# Changes to a minibinder against a DUF3168 domain-containing protein

The target is a DUF3168 domain-containing protein from Alphaproteobacteria.

Target sequence: MTDTAFPLQEAAFAAIASDPTVQSLLGNPVRFYDVAPESPTFPFAVFGDWKTSAYAGLPGAFEHDIRIRIFSRYGGRKETRQIMSALHDVLHDAPLSAPGHRLVSMRFVFSDVFLRADRGSWDGIMRFRAVDEVLAE

Starting binder sequence: DLELEDEDELDEAMMNFIDDLFDVYESVDFSKGGSGDDPAFTYDIDFLSPEEAIKKMRKLLEKYVELGVIDEEMAEEMFENFESYVEKQ

The two are predicted to dock like this:
Amino acid sequence: MTDTAFPLQEAAFAAIASDPTVQSLLGNPVRFYDVAPESPTFPFAVFGDWKTSAYAGLPGAFEHDIRIRIFSRYGGRKETRQIMSALHDVLHDAPLSAPGHRLVSMRFVFSDVFLRADRGSWDGIMRFRAVDEVLAE
Amino acid sequence: DLELEDEDELDEAMMNFIDDLFDVYESVDFSKGGSGDDPAFTYDIDFLSPEEAIKKMRKLLEKYVELGVIDEEMAEEMFENFESYVEKQ
């Protein structure tokens, strides 16, 4: 099975990194990572686990379960929710273009926000689900 | 509460909390995975009824309050968010 995750992940990151609202919240260059740096500047976000599996018995179609985590030290929910809203608007129903792939769907599934008891930071979690097809050409 | 005192132990507990949280949300996402595929390929998907998932989320949130990852107020808000999610499924 050909690994199809990288083209879609790169397209998703490019859309996130180039969005002006995301840039206003996470900086420019954007503080959105695959692996966070050792001492990251807040606020920042990361991709969590990215799971890719075969979709609905269709040859060449894949389902992607995408996690995003958001970290903020602002004194309230506002900054985390603003970042989540911006990421939702970038990704939900996004017409992402990945070479050799056709995006069938990209949709938001759920999110939540909570305050860490130990660090005084507001954490956000988001799940997106995508389906794409590997093009024969 | 008092069992997790250094930053590394709390970070691990937080990662476990996040994984457990996603697992419970996934347990009621009946649209996940394809249909018509080899049944053995889908054996690891362990869906729960809404009532089972709600009980599991409650126990999960109680556990992480006891571990000091979140407080009770936050656990209640997260539980209500999950109930709303389950209702929409």
């Amino acid at each position: 099975m050909t690994d199809t995750a990288f083209p879609l992940q790169e397209a998703a990151f490019a859309a996130i990194a180039s969005d002006p609202t995301v840039q206003s919240l996470l900086g420019n260059p954007v503080r959105f990572y695959d692996v966070a740096p050792e001492s990251p500047t807040f606020p920042f976000a990361v991709f969590g686990d990215w799971k890719t599996s075969a979709y609905a018995g269709l040859p060449g179609a894949f389902e992607h379960d995408i996690r995003i985590r958001i970290f903020s030290r602002y004194g309230g929910r506002k900054e985390t929710r603003q970042i989540m809203s911006a990421l939702h608007d970038v990704l939900h129903d996004a017409p992402l273009s990945a070479p050799g792939h056709r995006l069938v769907s990209m949709r938001f599934v759920f999110s939540d926000v909570f305050l860490r008891a130990d660090r005084g930071s507001w954490d956000g979690i988001m799940r997106f689900r995508a389906v794409d097809e590997v093009l024969a050409e | 509460d008092l069992e997790l005192e250094d930053e590394d132990e709390l970070d691990e507990a937080m990662m476990n909390f996040i994984d457990d949280l996603f697992d419970v949300y996934e347990s009621v996402d009946f649209s996940k995975g394809g249909s018509g595929d080899d049944p053995a390929f889908t054996y690891d998907i362990d869906f729960l009824s809404p009532e089972e998932a709600i009980k599991k989320m409650r126990k999960l949130l109680e556990k992480y309050v006891e571990l000091g990852v979140i407080d009770e107020e936050m656990a209640e808000e997260m539980f209500e968010n999950f109930e709303s999610y389950v209702e929409k499924q």

Nothing here is measured; all structures and outcomes are computed predictions.

## 1. F22S

Predicted annotation for F22S: strongly affinity-reducing against the starting design, which is the first reference. Binder F22, in helix 1, lies across target strand residues R67, F110, I125, M126 and R127. With serine, the binder cannot be placed reliably, probably because a small polar side chain leaves this broad patch uncovered.

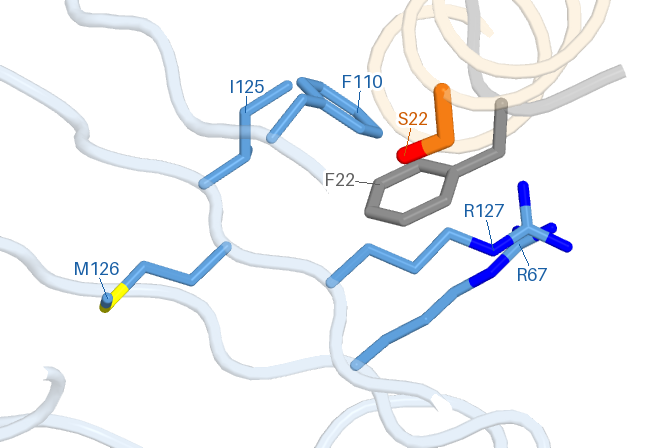
F22S beside target R67, F110, I125, M126 and R127, with the old side chain gray, the new one orange and target residues blue. Here and below, any dashes link polar atoms that lie close in one sampled model; the text counts only contacts that most of the models share.

## 2. D11Q, F22Y, Y25F

My guess from the prediction is that these changes greatly weaken binding. All lie in helix 1. D11Q removes the charge that pairs with target R116 and R119, F22Y adds a hydroxyl near target I125, and Y25F removes one near target F110. No dependable complex emerges, and the effects cannot be separated.

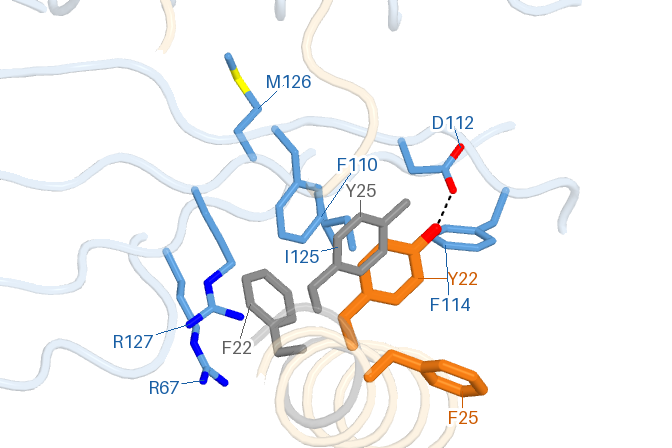
F22Y and Y25F near target R67, F110, D112 and I125.

## 3. D11E, F17L, N81Q

With the reference as the baseline, this mutant sharply lowers predicted affinity. D11E lengthens the acid facing target R116 and R119, and F17L removes a ring from target F114. In helix 3, N81Q lengthens an amide that hydrogen-bonds to target D112 and the backbone of target S111. The chemistry is similar, so fit may matter, but the mutant's placement is too uncertain to tell.

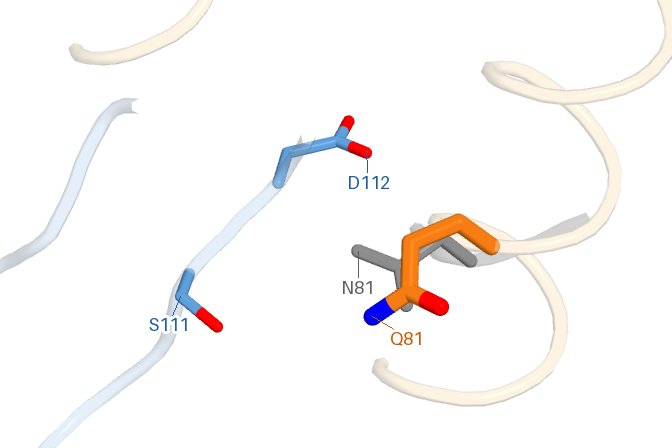
N81Q with target S111 and D112.

## 4. F17L, V69Y, N81Q

According to the prediction, this mutant binds far worse than the reference. Binder L17 loses steady contact with target F114, and Q81 touches target D112 without the former hydrogen bonds. Loop residue Y69 keeps the backbone hydrogen bond to target A117. The binder shifts, separating its L10 from target D118 and its M78 from target D112. No single change can be blamed.

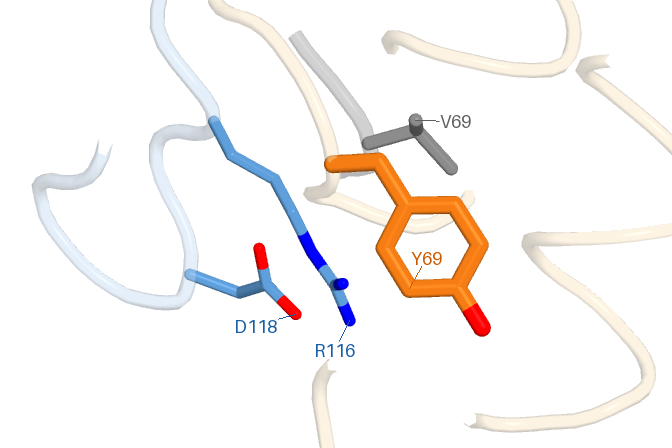
V69Y near target R116 and D118.

## 5. M14E, I18L, Y25L

After these changes, the binder is expected to hold the target much more loosely than the reference does. Along helix 1, M14E puts a charge against target F114 and R116, I18L alters the branching beside target R69 and F114, and Y25L takes a ring off target F110. Poorer nonpolar coverage is plausible, but there is no reliable complex to inspect.

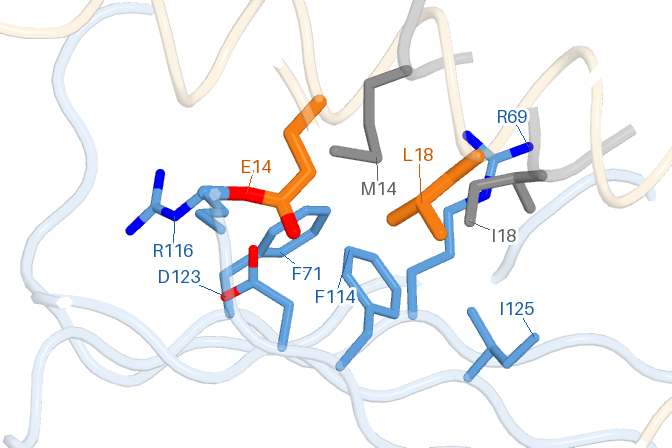
M14E and I18L near target R69, F114 and R116.

## 6. Y25D

Predicted annotation for Y25D: strongly affinity-reducing. Binder Y25 rests against target F110, and with aspartate no clear binding position is found. A short acid probably cannot replace the ring contact, and it may also repel nearby target D112.

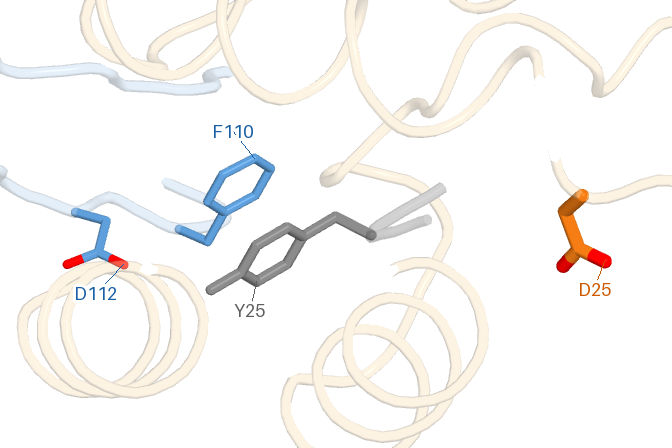
Y25D laid onto the reference's pose, with target F110 and D112.

## 7. I18M

My guess from the prediction is that I18M strengthens binding. In helix 1, methionine keeps isoleucine's contacts with target R69 and F114 and also reaches target F71, D123 and I125. Its longer, flexible chain seems to fill this surface better.

Nearby, binder M15 meets target F71, binder D19 pairs with target R69, and binder L21 meets target F114. These gains apparently outweigh helix 3 losses: N81's hydrogen bonds and M78's contact with target D112. This mutant becomes the reference.

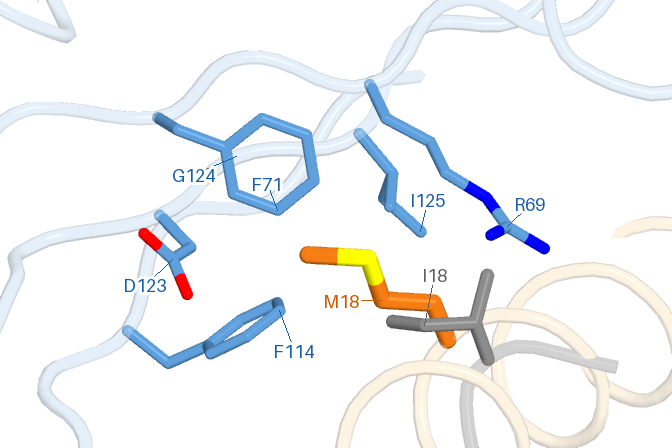
I18M among target R69, F71, F114, D123 and I125.

## 8. M78L

Relative to the reference, M78L keeps predicted affinity at baseline. Either side chain reaches from helix 3 to target F114, suggesting that leucine supplies enough nonpolar surface. Binder N81 regains its hydrogen bond to target D112 without evident benefit. The reference keeps M78.

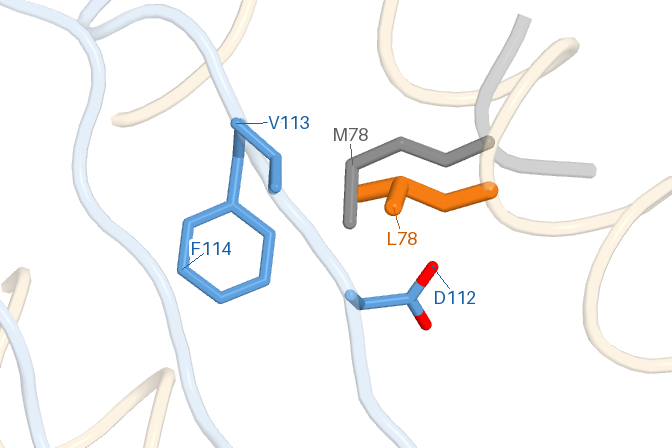
M78L beside target D112, V113 and F114.

## 9. F22L, Y25F, Y85M

According to the prediction, this mutant binds far worse than the reference. All three original residues touch target F110, with Y85 approaching from helix 3. F22L and Y85M remove rings, while Y25F removes the hydroxyl available for the hydrogen bond to target D112. Disrupting this aromatic cluster may explain why no trustworthy placement appears.

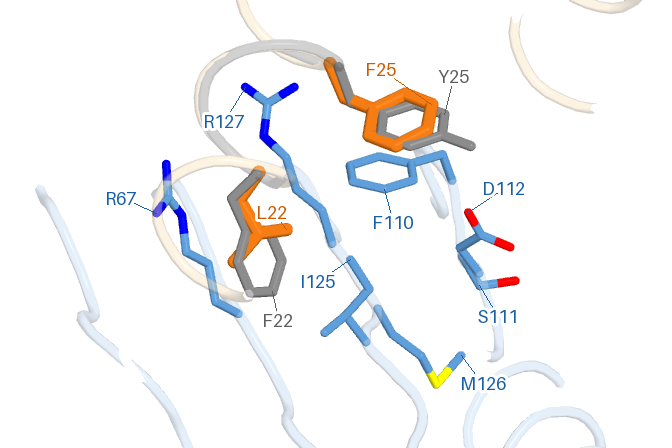
F22L and Y25F around target F110, D112 and I125.

## 10. F30Y, Y43F, M74T

After these changes, the binder is expected to hold the target more tightly than the reference does. In helix 3, T74 keeps methionine's contact with target F114 and trades target W122 for L115. Binder loop position 30 has no stable contact either way, and loop position 43 loses a faint one with target A56.

Binder K32 also loses its contact with target R129, possibly easing repulsion between positive charges. The contacts do not clearly explain the gain, and all three changes enter the reference together.

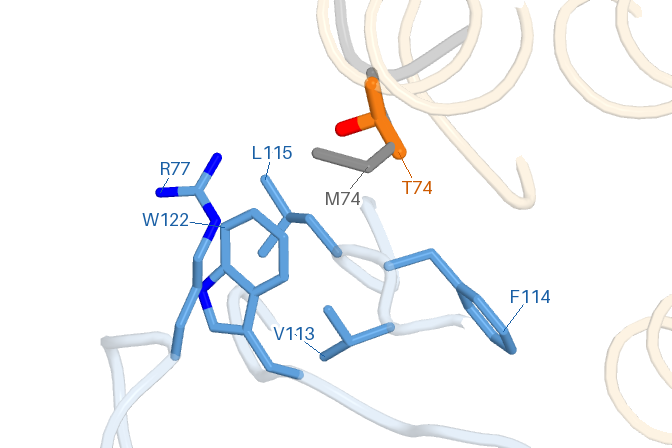
M74T near target F114, L115 and W122.

## 11. M14A, F17L, E66K

Predicted annotation for this mutant: affinity-neutral. Binder A14 keeps contact with target R116 but loses target F114, which binder L17 still touches and binder I70 now meets. Position 66, in helix 2, stays off the interface. Smaller nonpolar residues seem tolerable at 14 and 17 in this combination, which is not carried forward.

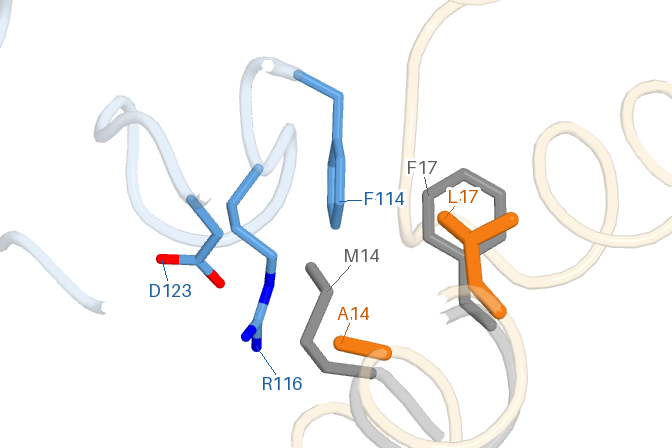
M14A and F17L near target F114, R116 and D123.

## 12. L10M, F17L, D71E

My guess from the prediction is that these changes leave binding about unchanged. Binder M10 adds target R116 to its contact with target D118, L17 loses target F114, and loop residue E71 only grazes target A117. Elsewhere, salt bridges are both gained and lost, perhaps balancing out. The reference stands.

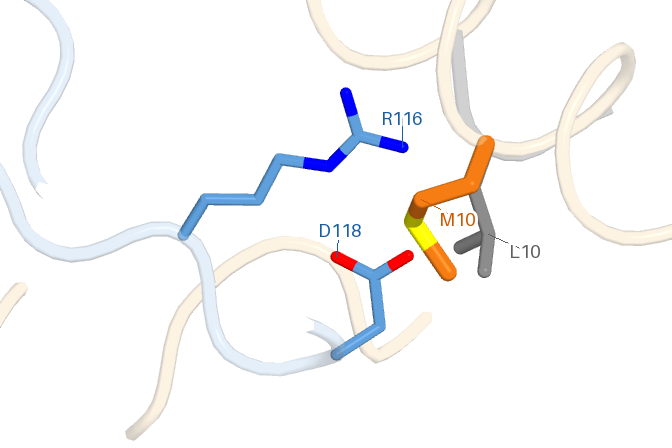
L10M with target R116 and D118.

## 13. L10M

With the reference as the baseline, L10M alone keeps predicted affinity level. Both side chains lean from helix 1 onto target loop residue D118, so extra length appears to add little. Salt bridges from binder E7 to target R73 and binder K32 to target E63 disappear at no clear cost. The reference keeps L10.

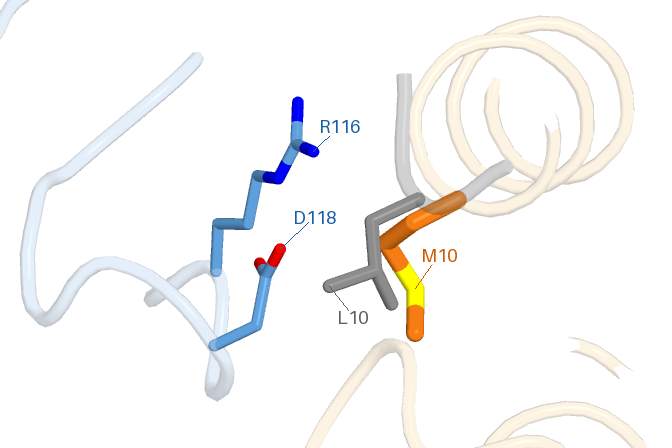
L10M beside target R116 and D118.

## 14. A13G, M15L, E26N

According to the prediction, this mutant binds worse than the reference. Binder E26 forms salt bridges with target R67 and R127, whereas neutral N26 hydrogen-bonds to target D65 and R127. Binder L15 keeps target R69 but loses target F71. Position 13 makes no stable contact, although glycine could loosen helix 1. Lost charge pairing and added flexibility are both plausible causes.

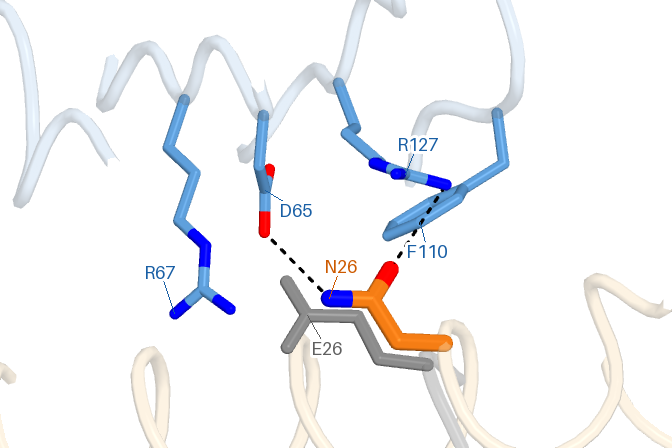
E26N among target D65, R67, F110 and R127.

## 15. M15L

After M15L alone, the binder is expected to hold the target about as tightly as the reference does. Leucine here preserves methionine's contacts with target R69 and F71. The previous loss therefore probably involves A13G, E26N or the combination. The reference keeps M15.

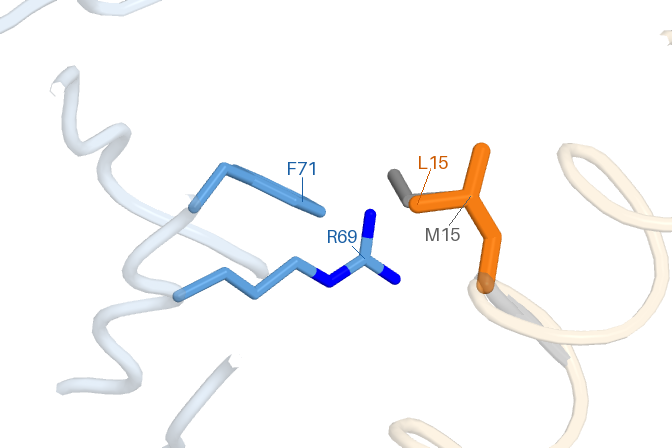
M15L against target R69 and F71.

## 16. M15E, M18L, E26L

Predicted annotation for this mutant: strongly affinity-reducing. Binder E15 forms a salt bridge with target R69 but leaves target F71. The shorter L18 misses target F71 and D123, and uncharged L26 cannot pair with target R67 or R127. The binder shifts, perhaps because helix 1 loses nonpolar and charged anchors together.

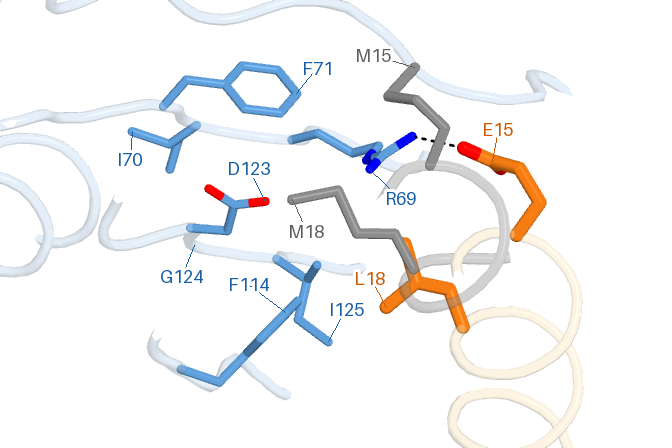
M18L and M15E near target R69, F71, F114 and D123.

## 17. E77Q

My guess from the prediction is that E77Q leaves binding essentially unchanged. The salt bridge from this binder helix 3 position to target R77 becomes a hydrogen bond, so a neutral polar partner appears sufficient. The change is not kept.

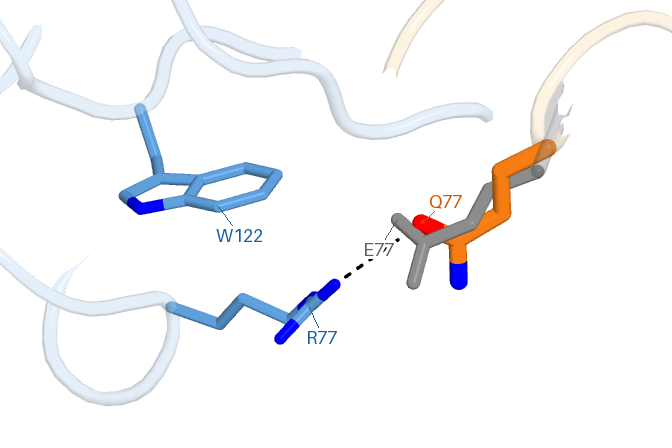
Binder E77Q with target R77 and W122.

## 18. F41Q

Relative to the reference, F41Q keeps predicted affinity at baseline. Binder loop residue F41 lies against target A54 and A56, while glutamine makes no lasting contact. This small nonpolar patch seems to contribute little. The reference stands.

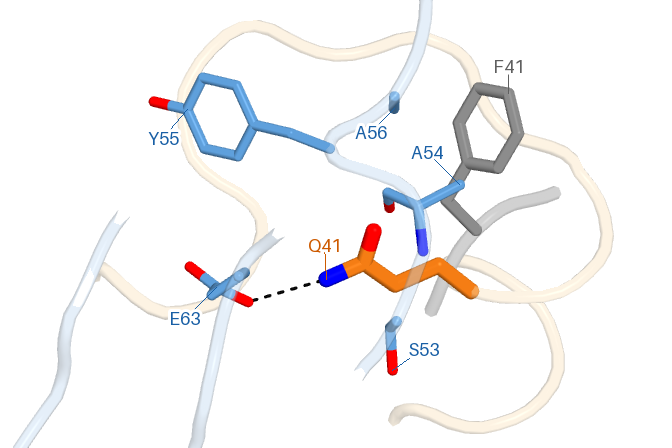
F41Q near target A54, Y55 and A56.

## 19. D19Y

According to the prediction, the D19Y mutant binds worse than the reference. In helix 1, D19 forms salt bridges with target R67 and R69, whereas tyrosine only brushes target D49 and R67. A bulky neutral ring probably cannot replace that charge pairing, and the change is dropped.

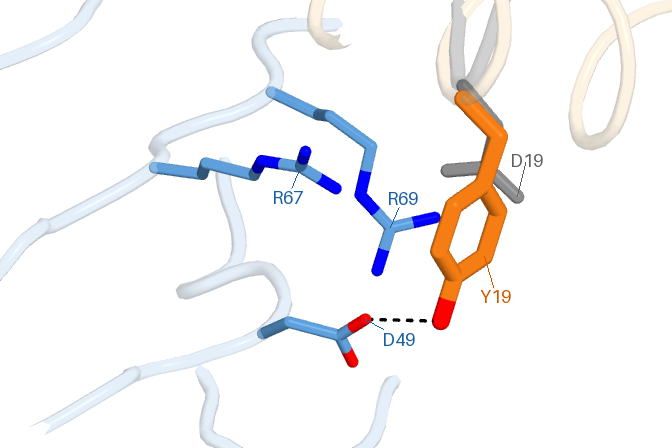
D19Y beside target D49, R67 and R69.

## The resulting design

The best design overall is mutant 10, which carries I18M, F30Y, Y43F and M74T. It is predicted to bind far better than the starting design.

Final binder sequence: DLELEDEDELDEAMMNFMDDLFDVYESVDYSKGGSGDDPAFTFDIDFLSPEEAIKKMRKLLEKYVELGVIDEETAEEMFENFESYVEKQ

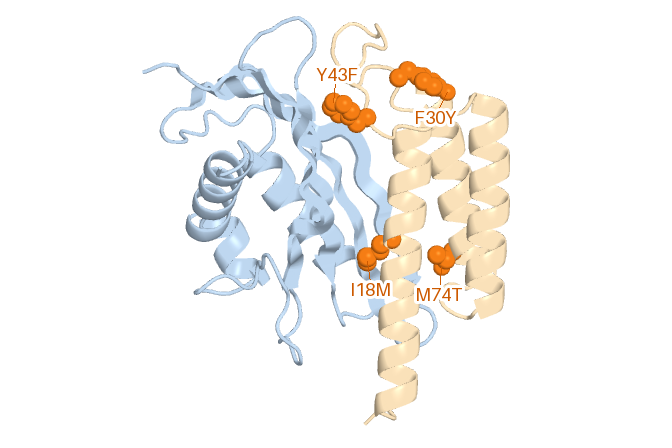
The final complex, with the target pale blue, the binder pale orange and side chains that differ from the start as orange spheres.

## What this target wants from a binder

The predictions favor a helix that lays large nonpolar side chains across the target's strands. Binder F22 and Y25 supply rings around target F110, and a small polar replacement at 22 or an acid at 25 is very costly. At binder position 18, methionine is favored over isoleucine, probably because it reaches target F71, D123 and I125.

They also favor acids facing the target's arginines. The clearest case is binder D19 with target R67 and R69. Support for binder D11 and E26, like that for N81 and for T74 with Y30 and F43, comes only from combined changes.

Binder positions 10, 15 and 78 accept either leucine or methionine, and 41 and 77 accept glutamine. The predictions argue against stripping the rings from target F110, uncovering target F71, or removing the acids that face target R67 and R69.